# Mutating a nanobody against a Euphorbiaceae RING-type E3 ubiquitin transferase

The nanobody covers a surface built from cysteine-bearing loops and a short helix, where hydrophobic side chains lie among acidic residues and exposed backbone. The target is a RING-type E3 ubiquitin transferase from the Euphorbiaceae, possibly one domain of the full protein.

Target sequence: MDILESQSSEHIEEIFLRLPEELAGVYLEEQQKERHQREQTIRNLPPPLDYDTYKTTTSITECAICLDEFGSGDLCRLLPLCKHIYHFECINQWLLEELTCPICRSPIVNP

Starting nanobody: QVKLEESGGGLVQAGGSLRLSCAASGRTFSIDIMGWFRQTPGKERELVAAINLDRGSTHYADSVKGRFTISRDNAKSTVYLQMNSLKPEDTAVYYCAAREGIGQWKYWGPGTQVTVSS

A model of the two together, with the target as the first chain:
């Protein structure tokens, strides 16, 4: 029995309360393993850099996650396959839920 | 739940214009950002434009900057995509999508076809 990744935390908690106790424990344990695996993948990405490093090589001037412009000194992450750029904190939170690019929906690493 | 319904798609000649609409219904007060994706066969959906419903800040794909404009009417829980100077490469299924805060795109419309003939 699977919990869909797209469900809100509110829906996940609701499903948890409806399951028998031992099945609820299995779902929670699997969710923790998946999150840990995503954290390992994120840790292995190229390190984040100052936006000034990317300015001359990209036309992207705002983060598509928060919709705020990049400023000088902002810590940013460039996704290595698609080359899209985001605020470091925005993309890290995003990737903990799903390892895809917010703009193109491509996997962030080769399968 | 939130339901999204697109309208305004169709066939148009290159150089022409279309305006897409996306009406949101249901628990719309929880939606912070809405946007438009497009998809051609064999490719993933890609973000075209997004708007923060409260602040009005926007994002556009480079391929549409200067030609497309996203806007909102919060009283109607609707966003629009004005598409000007259309090109054959803009041909795609356009999907409306919505998200809560900085979370993932959670809600999706069924899509509307836009076909730009040369």
């Amino acid at each position: 029995m699977d919990i869909l990744e797209s469900q809100s935390s509110e829906h996940i908690e609701e499903i948890f309360l409806r399951l028998p106790e031992e099945l609820a424990g299995v779902y929670l344990e699997e969710q923790q393993k998946e999150r840990h695996q995503r954290e390992q993948t994120i840790r292995n990405l190229p390190p984040p850099l100052d936006y000034d490093t990317y300015k001359t090589t990209t036309s992207i001037t705002e983060c598509a996650i928060c919709l705020d412009e990049f400023g000088s000194g902002d810590l940013c992450r460039l996704l290595p396959l698609c080359k899209h750029i985001y605020h470091f904190e925005c993309i890290n939170q995003w990737l903990l839920e799903e390892l895809t690019c917010p703009i193109c929906r491509s996997p962030i690493v080769n399968p | 739940q939130v339901k999204l319904e697109e309208s305004g798609g169709g066939l148009v000649q290159a150089g022409g214009s279309l305006r897409l609409s996306c009406a949101a219904s249901g628990r719309t007060f929880s939606i912070d950002i809405m946007g438009w994706f497009r998809q051609t066969p064999g490719k993933e959906r890609e973000l075209v434009a997004a708007i923060n419903l409260d602040r009005g800040s926007t994002h556009y794909a480079d391929s549409v900057k200067g030609r497309f404009t996203i806007s909102r009417d919060n009283a109607k829980s609707t966003v629009y995509l004005q598409m000007n100077s259309l090109k054959p490469e803009d041909t795609a299924v356009y999907y409306c999508a919505a998200r809560e805060g900085i979370g993932q795109w959670k809600y999706w419309g069924p899509g509307t076809q836009v076909t730009v003939s040369s």

Nothing here is measured in a laboratory: both the structures and the effect of each mutation are computed. Each step is made on, and compared with, the best design so far, called the reference. Numbering is sequential along each chain rather than by an antibody scheme, and residues are the nanobody's unless assigned to the target.

## Step 1: glutamine in place of Ala50 and Arg55, threonine in place of Arg99

These mutations are predicted to impair binding severely, and no reliable complex emerges. In the starting design, CDR2's Ala50 rests against target Leu67, while Arg55 bonds to the backbone of target Cys66 and forms a salt bridge with target Asp68. Arg99 in CDR3 hydrogen-bonds to the backbone of target Ile65. Losing two long, positive side chains at an acidic surface plausibly matters, as might crowding at position 50. The starting design remains the reference.

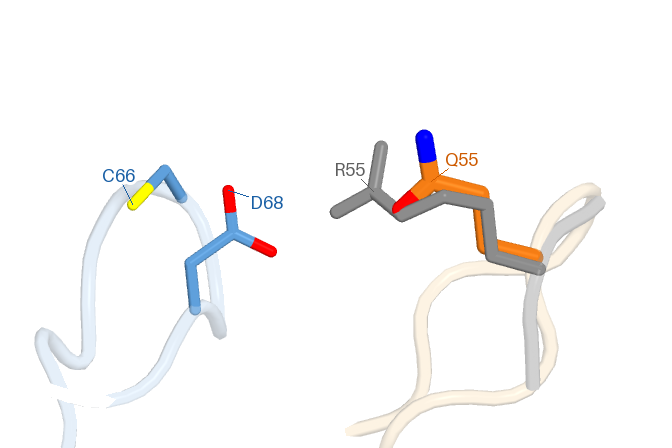
Glutamine in place of Arg55, overlaid on the earlier pose near target Cys66 and Asp68, with the old side chain gray, the new one orange and target residues blue. In every panel, a dashed line is a polar contact in that particular model; the text follows the consensus of the predictions, so the two can differ.

## Step 2: asparagine in place of Arg27, Ala50 and Thr58

The variant ranks worse and is set aside. Position 27 in CDR1 has no stable contact with either residue, and position 58 in CDR2 only grazes the target. Asn50 keeps alanine's contact with target Leu67 and, along with Arg99, gains a hydrogen bond to the backbone of target Ala64. Framework Asp62 loses its bond to target Ser59. A polar amide may fit poorly beside the leucine, but its effect is not isolated.

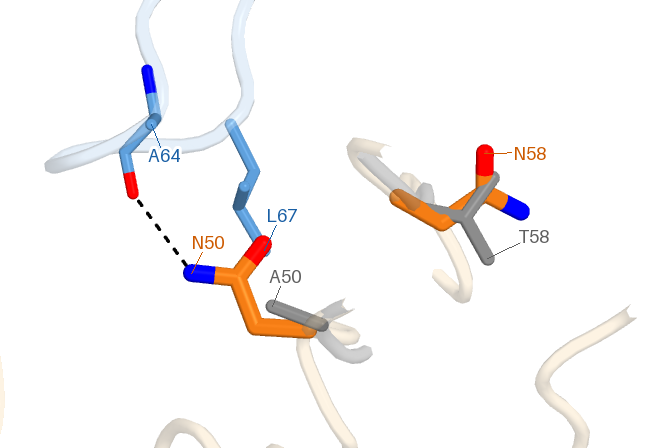
Asparagine in place of Ala50 and Thr58, with target Ala64 and Leu67.

## Step 3: valine in place of Ile33, serine in place of Gly103

This pair is predicted to improve binding and gives the new reference. Val33 in CDR1 meets target Leu67 as isoleucine does. In CDR3, where glycine only brushes target Trp94, Ser103 offers a hydroxyl and hydrogen-bonds to target Glu97. Arg99 adds contacts with target Trp94 and the Ala64 backbone, and the Gln104 backbone bonds to target Glu97. CDR3 appears better seated, though neither mutation can be credited alone.

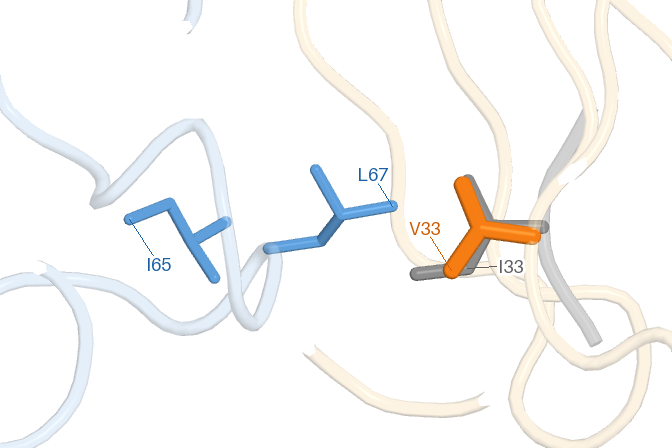
Valine in place of Ile33, with target Ile65 and Leu67.

## Step 4: arginine in place of Ile102

Predicted binding is essentially unchanged, so the reference stands. Ile102 in CDR3 lies against target Ile65 and Gln93, whereas arginine lies against target Ile65 and Cys90. Its long aliphatic stem can probably substitute for a hydrophobic side chain, while its charge finds no salt bridge.

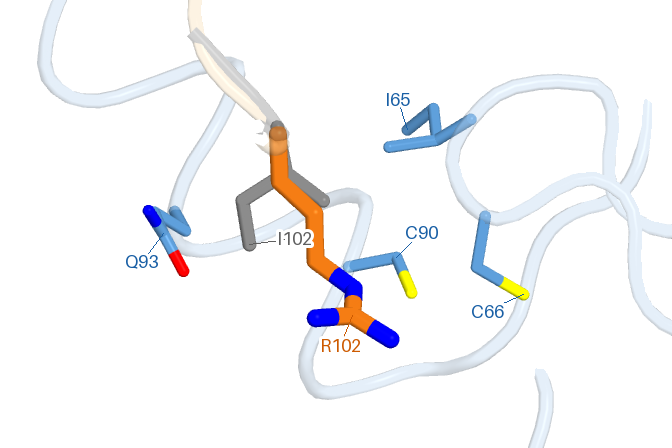
Arginine in place of Ile102, with target Ile65, Cys66, Cys90 and Gln93.

## Step 5: leucine in place of Gln104

This CDR3 mutation ranks far worse and is discarded. Gln104 packs against target Trp94 and Glu97, bonds to the backbone of target Trp94 and Glu98, and reaches target Glu97 through its own backbone. Leucine touches all three residues but makes none of these hydrogen bonds, and the bond from Ser103 to target Glu97 disappears too. The likely cost is polar groups left unpaired with nothing to compensate.

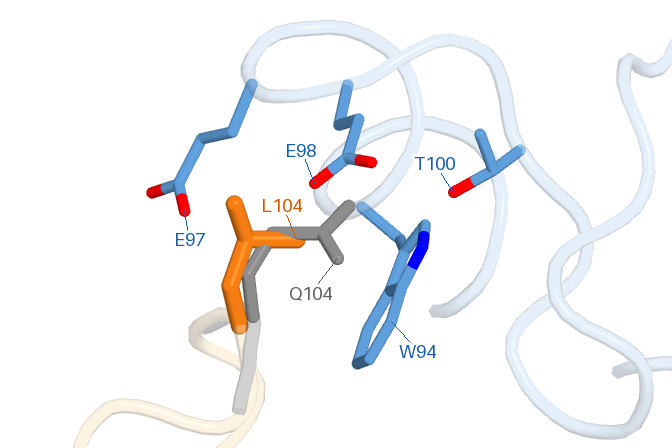
Leucine in place of Gln104, with target Trp94, Glu97, Glu98 and Thr100.

## Step 6: proline in place of Gln104

Proline is computed to be favorable and is carried forward. Like leucine, it contacts target Trp94, Glu97 and Glu98 without glutamine's hydrogen bonds, so those bonds are not indispensable. Here, however, Ser103 stays bonded to target Glu97. Proline's compact ring restricts the backbone and may hold CDR3 in a shape that suits the end of the target helix.

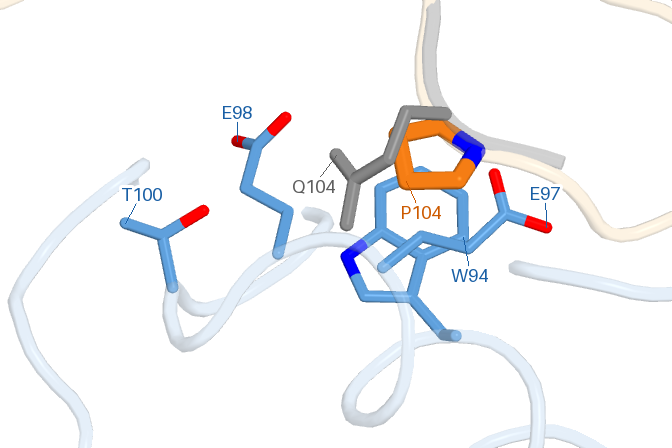
Proline in place of Gln104, with target Trp94, Glu97, Glu98 and Thr100.

## Step 7: arginine in place of Asn52, phenylalanine in place of Ser103, lysine in place of Pro104

Together these are predicted to weaken binding greatly, and none is kept. Phe103 cannot make serine's bond to target Glu97, and Lys104 retains little of proline's packing. In CDR2, Arg52 bonds to the backbone of target Cys66, which asparagine only skims, but Val33 and Ser57 both lose hold of target Leu67. Two parts of the interface thus loosen at once.

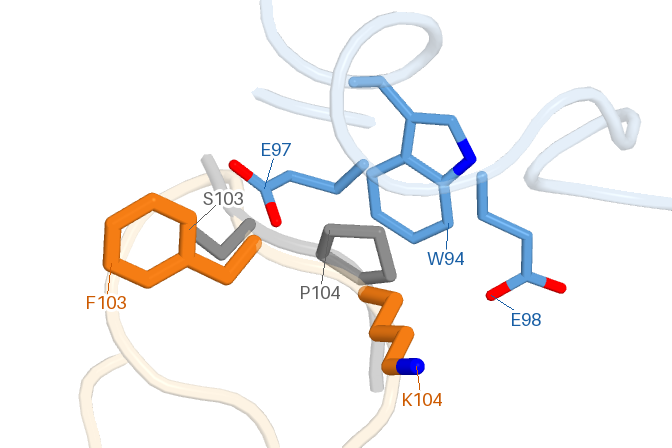
Lysine in place of Pro104 and phenylalanine in place of Ser103, with target Trp94, Glu97 and Glu98.

## Step 8: serine in place of Asp54, leucine in place of Ile102, tyrosine in place of Trp105

The combination ranks better and becomes the reference. Leu102 keeps isoleucine's contacts with target Ile65 and Gln93 and adds target Cys90. Tyr105 in CDR3 preserves the aromatic contact with target Trp94. Position 54 in CDR2 has no lasting contact before or after, although removing a negative charge may help near an acidic surface. Fuller packing at position 102 is another candidate, and the contributions cannot be separated.

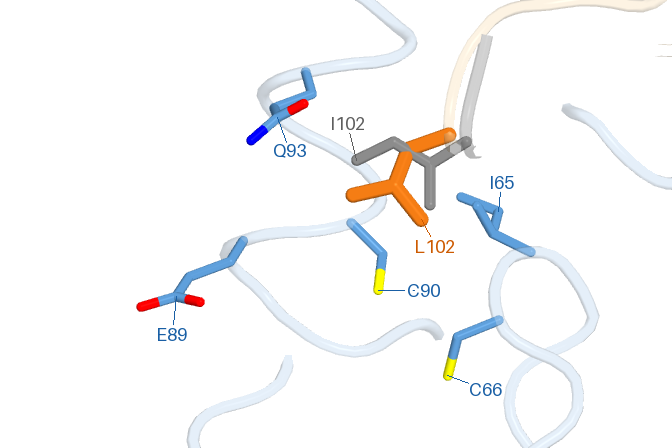
Leucine in place of Ile102, with target Ile65, Cys66, Glu89, Cys90 and Gln93.

## Step 9: phenylalanine in place of Ser103, tryptophan in place of Tyr105

This pair is computed to be unfavorable, leaving the reference as it is. Either aromatic residue at position 105 rests on target Trp94. Phe103 lies against target Glu97, putting a nonpolar ring where serine supplies a hydrogen bond. That exchange is a plausible cause, though not an isolated one, and a regained bond from Asp62 to target Ser59 does not offset the loss.

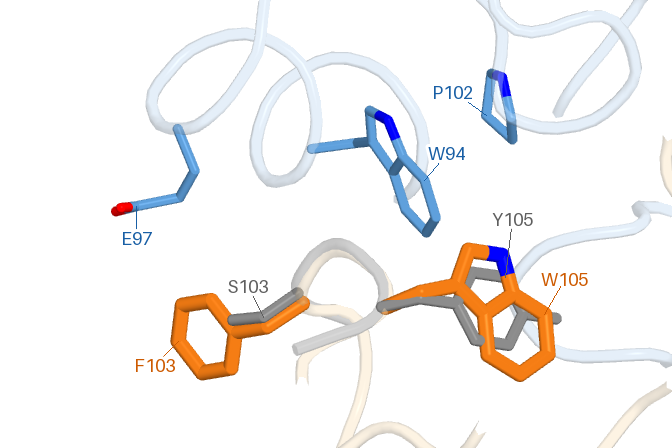
Phenylalanine in place of Ser103 and tryptophan in place of Tyr105, with target Trp94, Glu97 and Pro102.

## Step 10: leucine in place of Ile51, lysine in place of Leu102, glutamine in place of Pro104

The variant ranks about level with the reference and is not adopted. Position 51 in CDR2 remains peripheral. Lys102 covers the same target residues as leucine, again suggesting that an aliphatic stem suffices. Gln104 gives up proline's rigidity but recovers its hydrogen bonds at the helix end. In the framework, Asp62 bonds to target Ser59, while Glu44 loses a salt bridge to target Arg105.

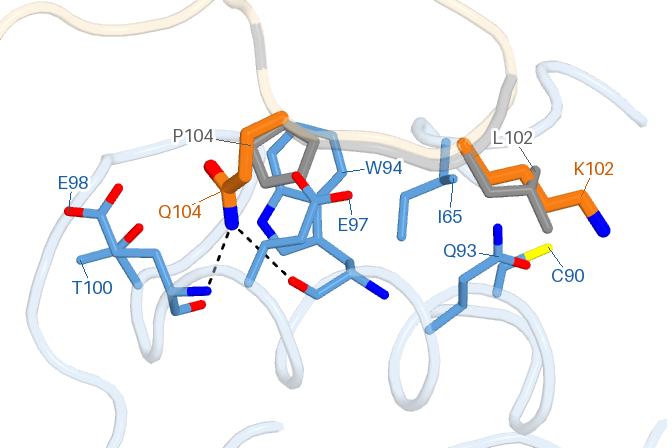
Lysine in place of Leu102 and glutamine in place of Pro104, with target Ile65, Cys90, Gln93, Trp94, Glu97 and Glu98.

## Step 11: glycine in place of Ala50, aspartate in place of Ser103

Binding is predicted to weaken sharply, with no dependable pose, and both mutations are dropped. Glycine removes the methyl group that meets target Leu67. Aspartate puts a negative charge where serine bonds to target Glu97. Either could contribute.

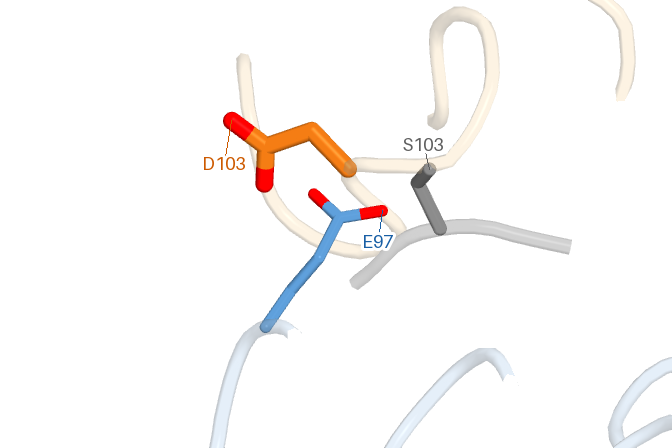
Aspartate in place of Ser103, overlaid on the earlier pose near target Glu97.

## Step 12: methionine in place of Val33 and Pro104, glutamine in place of Leu102

This set ranks far worse and is rejected. The original residues pack against target Leu67 (Val33), Ile65 (Leu102) and Trp94 (Pro104), among others. All three replacements are more flexible, and Met104 offers neither proline's constraint nor glutamine's amide. The variant cannot be placed on the target with confidence, so no new contacts are available to explain the result.

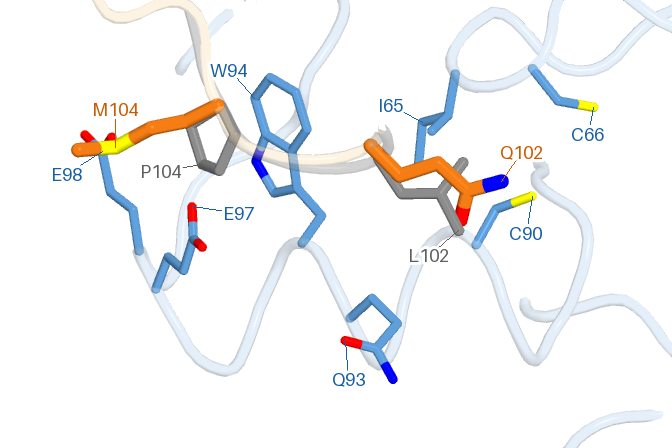
Glutamine in place of Leu102 and methionine in place of Pro104, with target Ile65, Cys90, Gln93, Trp94, Glu97 and Glu98.

## Step 13: isoleucine in place of Val33, asparagine in place of Ser54

The computed effect is neutral, and the reference is retained. Ile33 meets target Leu67 as valine does, position 54 still has no persistent partner, and Asp62 bonds to target Ser59. The apparent equivalence of valine and isoleucine hints that serine matters more than valine in step 3.

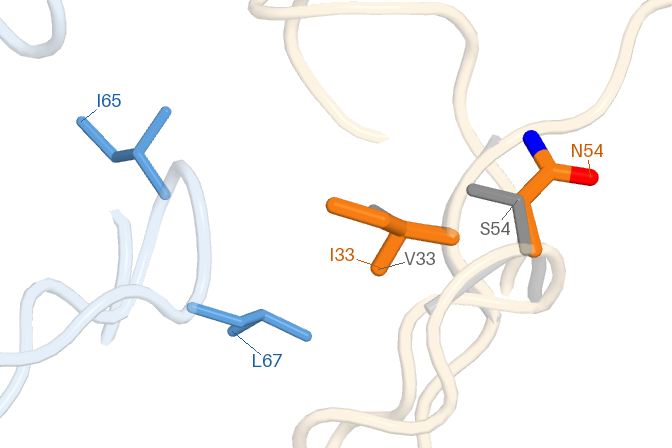
Isoleucine in place of Val33, with target Ile65 and Leu67.

## Step 14: aspartate in place of Ser103

Alone, this mutation is predicted to impair binding severely and is not kept. No credible complex forms, so aspartate is enough to account for step 11, and the effect of Gly50 remains unknown. Replacing the hydroxyl that bonds to target Glu97 with a carboxylate probably turns attraction into repulsion.

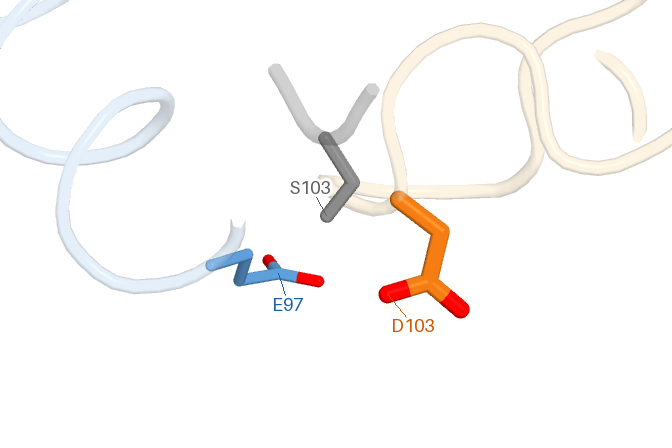
Aspartate in place of Ser103 as a single mutation, overlaid on the earlier pose near target Glu97.

## Step 15: valine in place of Ile51, lysine in place of Thr58

The ranking hardly moves, and the reference stays. Before and after, both CDR2 positions only skirt target Leu67, and position 58 also grazes target Glu62. Lysine forms no salt bridge with that glutamate, consistent with a position at the margin of the interface.

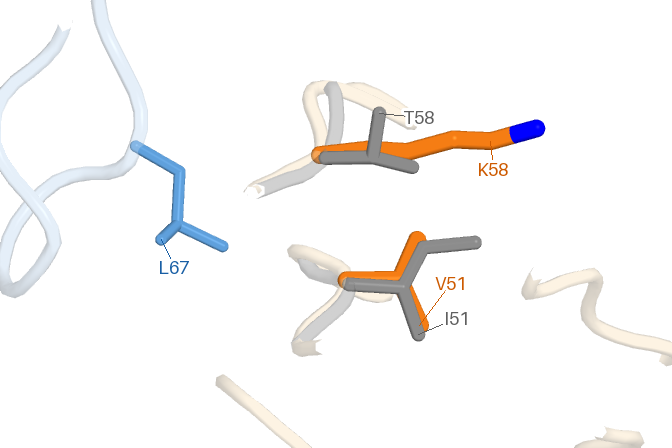
Lysine in place of Thr58 and valine in place of Ile51, with target Leu67.

## Step 16: threonine in place of Asn52

Threonine is computed to be strongly unfavorable and is discarded. Asn52 makes only glancing contact with target Cys66 and Leu67. Thr52 packs directly against that leucine, but Val33 loses its contact with it and Ser57 loses the bond to its backbone. The same losses accompany Arg52 in step 7, suggesting that asparagine lets its neighbors settle around the leucine.

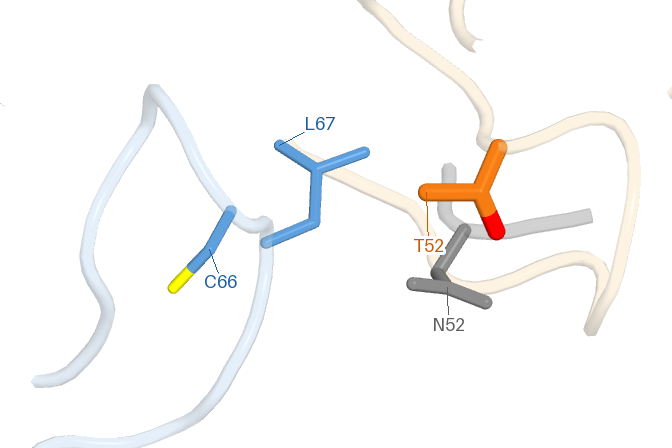
Threonine in place of Asn52, with target Cys66 and Leu67.

## The final design

The best design is the reference from step 8, which ranks far better than the start and has a confidently predicted interface. It carries Val33, Ser54, Leu102, Ser103, Pro104 and Tyr105.

Final nanobody: QVKLEESGGGLVQAGGSLRLSCAASGRTFSIDVMGWFRQTPGKERELVAAINLSRGSTHYADSVKGRFTISRDNAKSTVYLQMNSLKPEDTAVYYCAAREGLSPYKYWGPGTQVTVSS

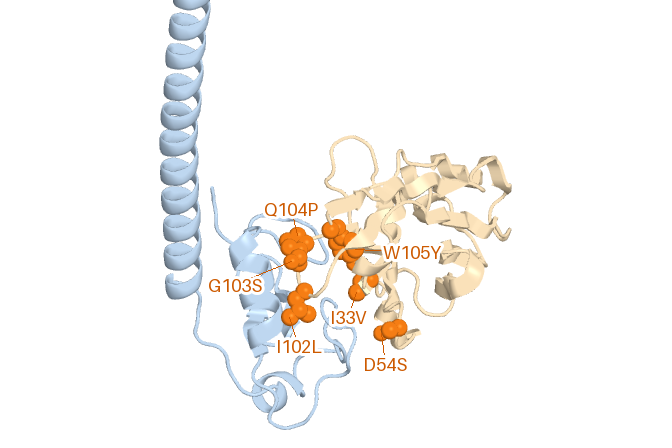
The final complex, with the target pale blue, the nanobody pale orange and side chains that differ from the start as orange spheres.

## What this target wants from a binder

Around target Leu67, the predictions favor compact hydrophobic residues, namely valine or isoleucine at 33 and alanine at 50, with Asn52 preserved and Ser57 bonding to the backbone. Arg55, His59 and Arg99 supply polar contacts along the same target loop, although none is tested alone. Framework Phe37, Glu44, Leu47 and Trp108, never mutated, hold target Ile103 and Arg105.

At the target helix, the predictions favor a substantial aliphatic portion at 102, a small hydrogen-bond donor at 103 facing target Glu97, proline or otherwise glutamine at 104, and an aromatic ring at 105 against target Trp94. Positions 51, 54 and 58 appear tolerant. The predictions argue most clearly against aspartate at 103, leucine at 104 and threonine at 52, and less directly against phenylalanine at 103. A new contact is a poor trade when neighboring residues lose theirs.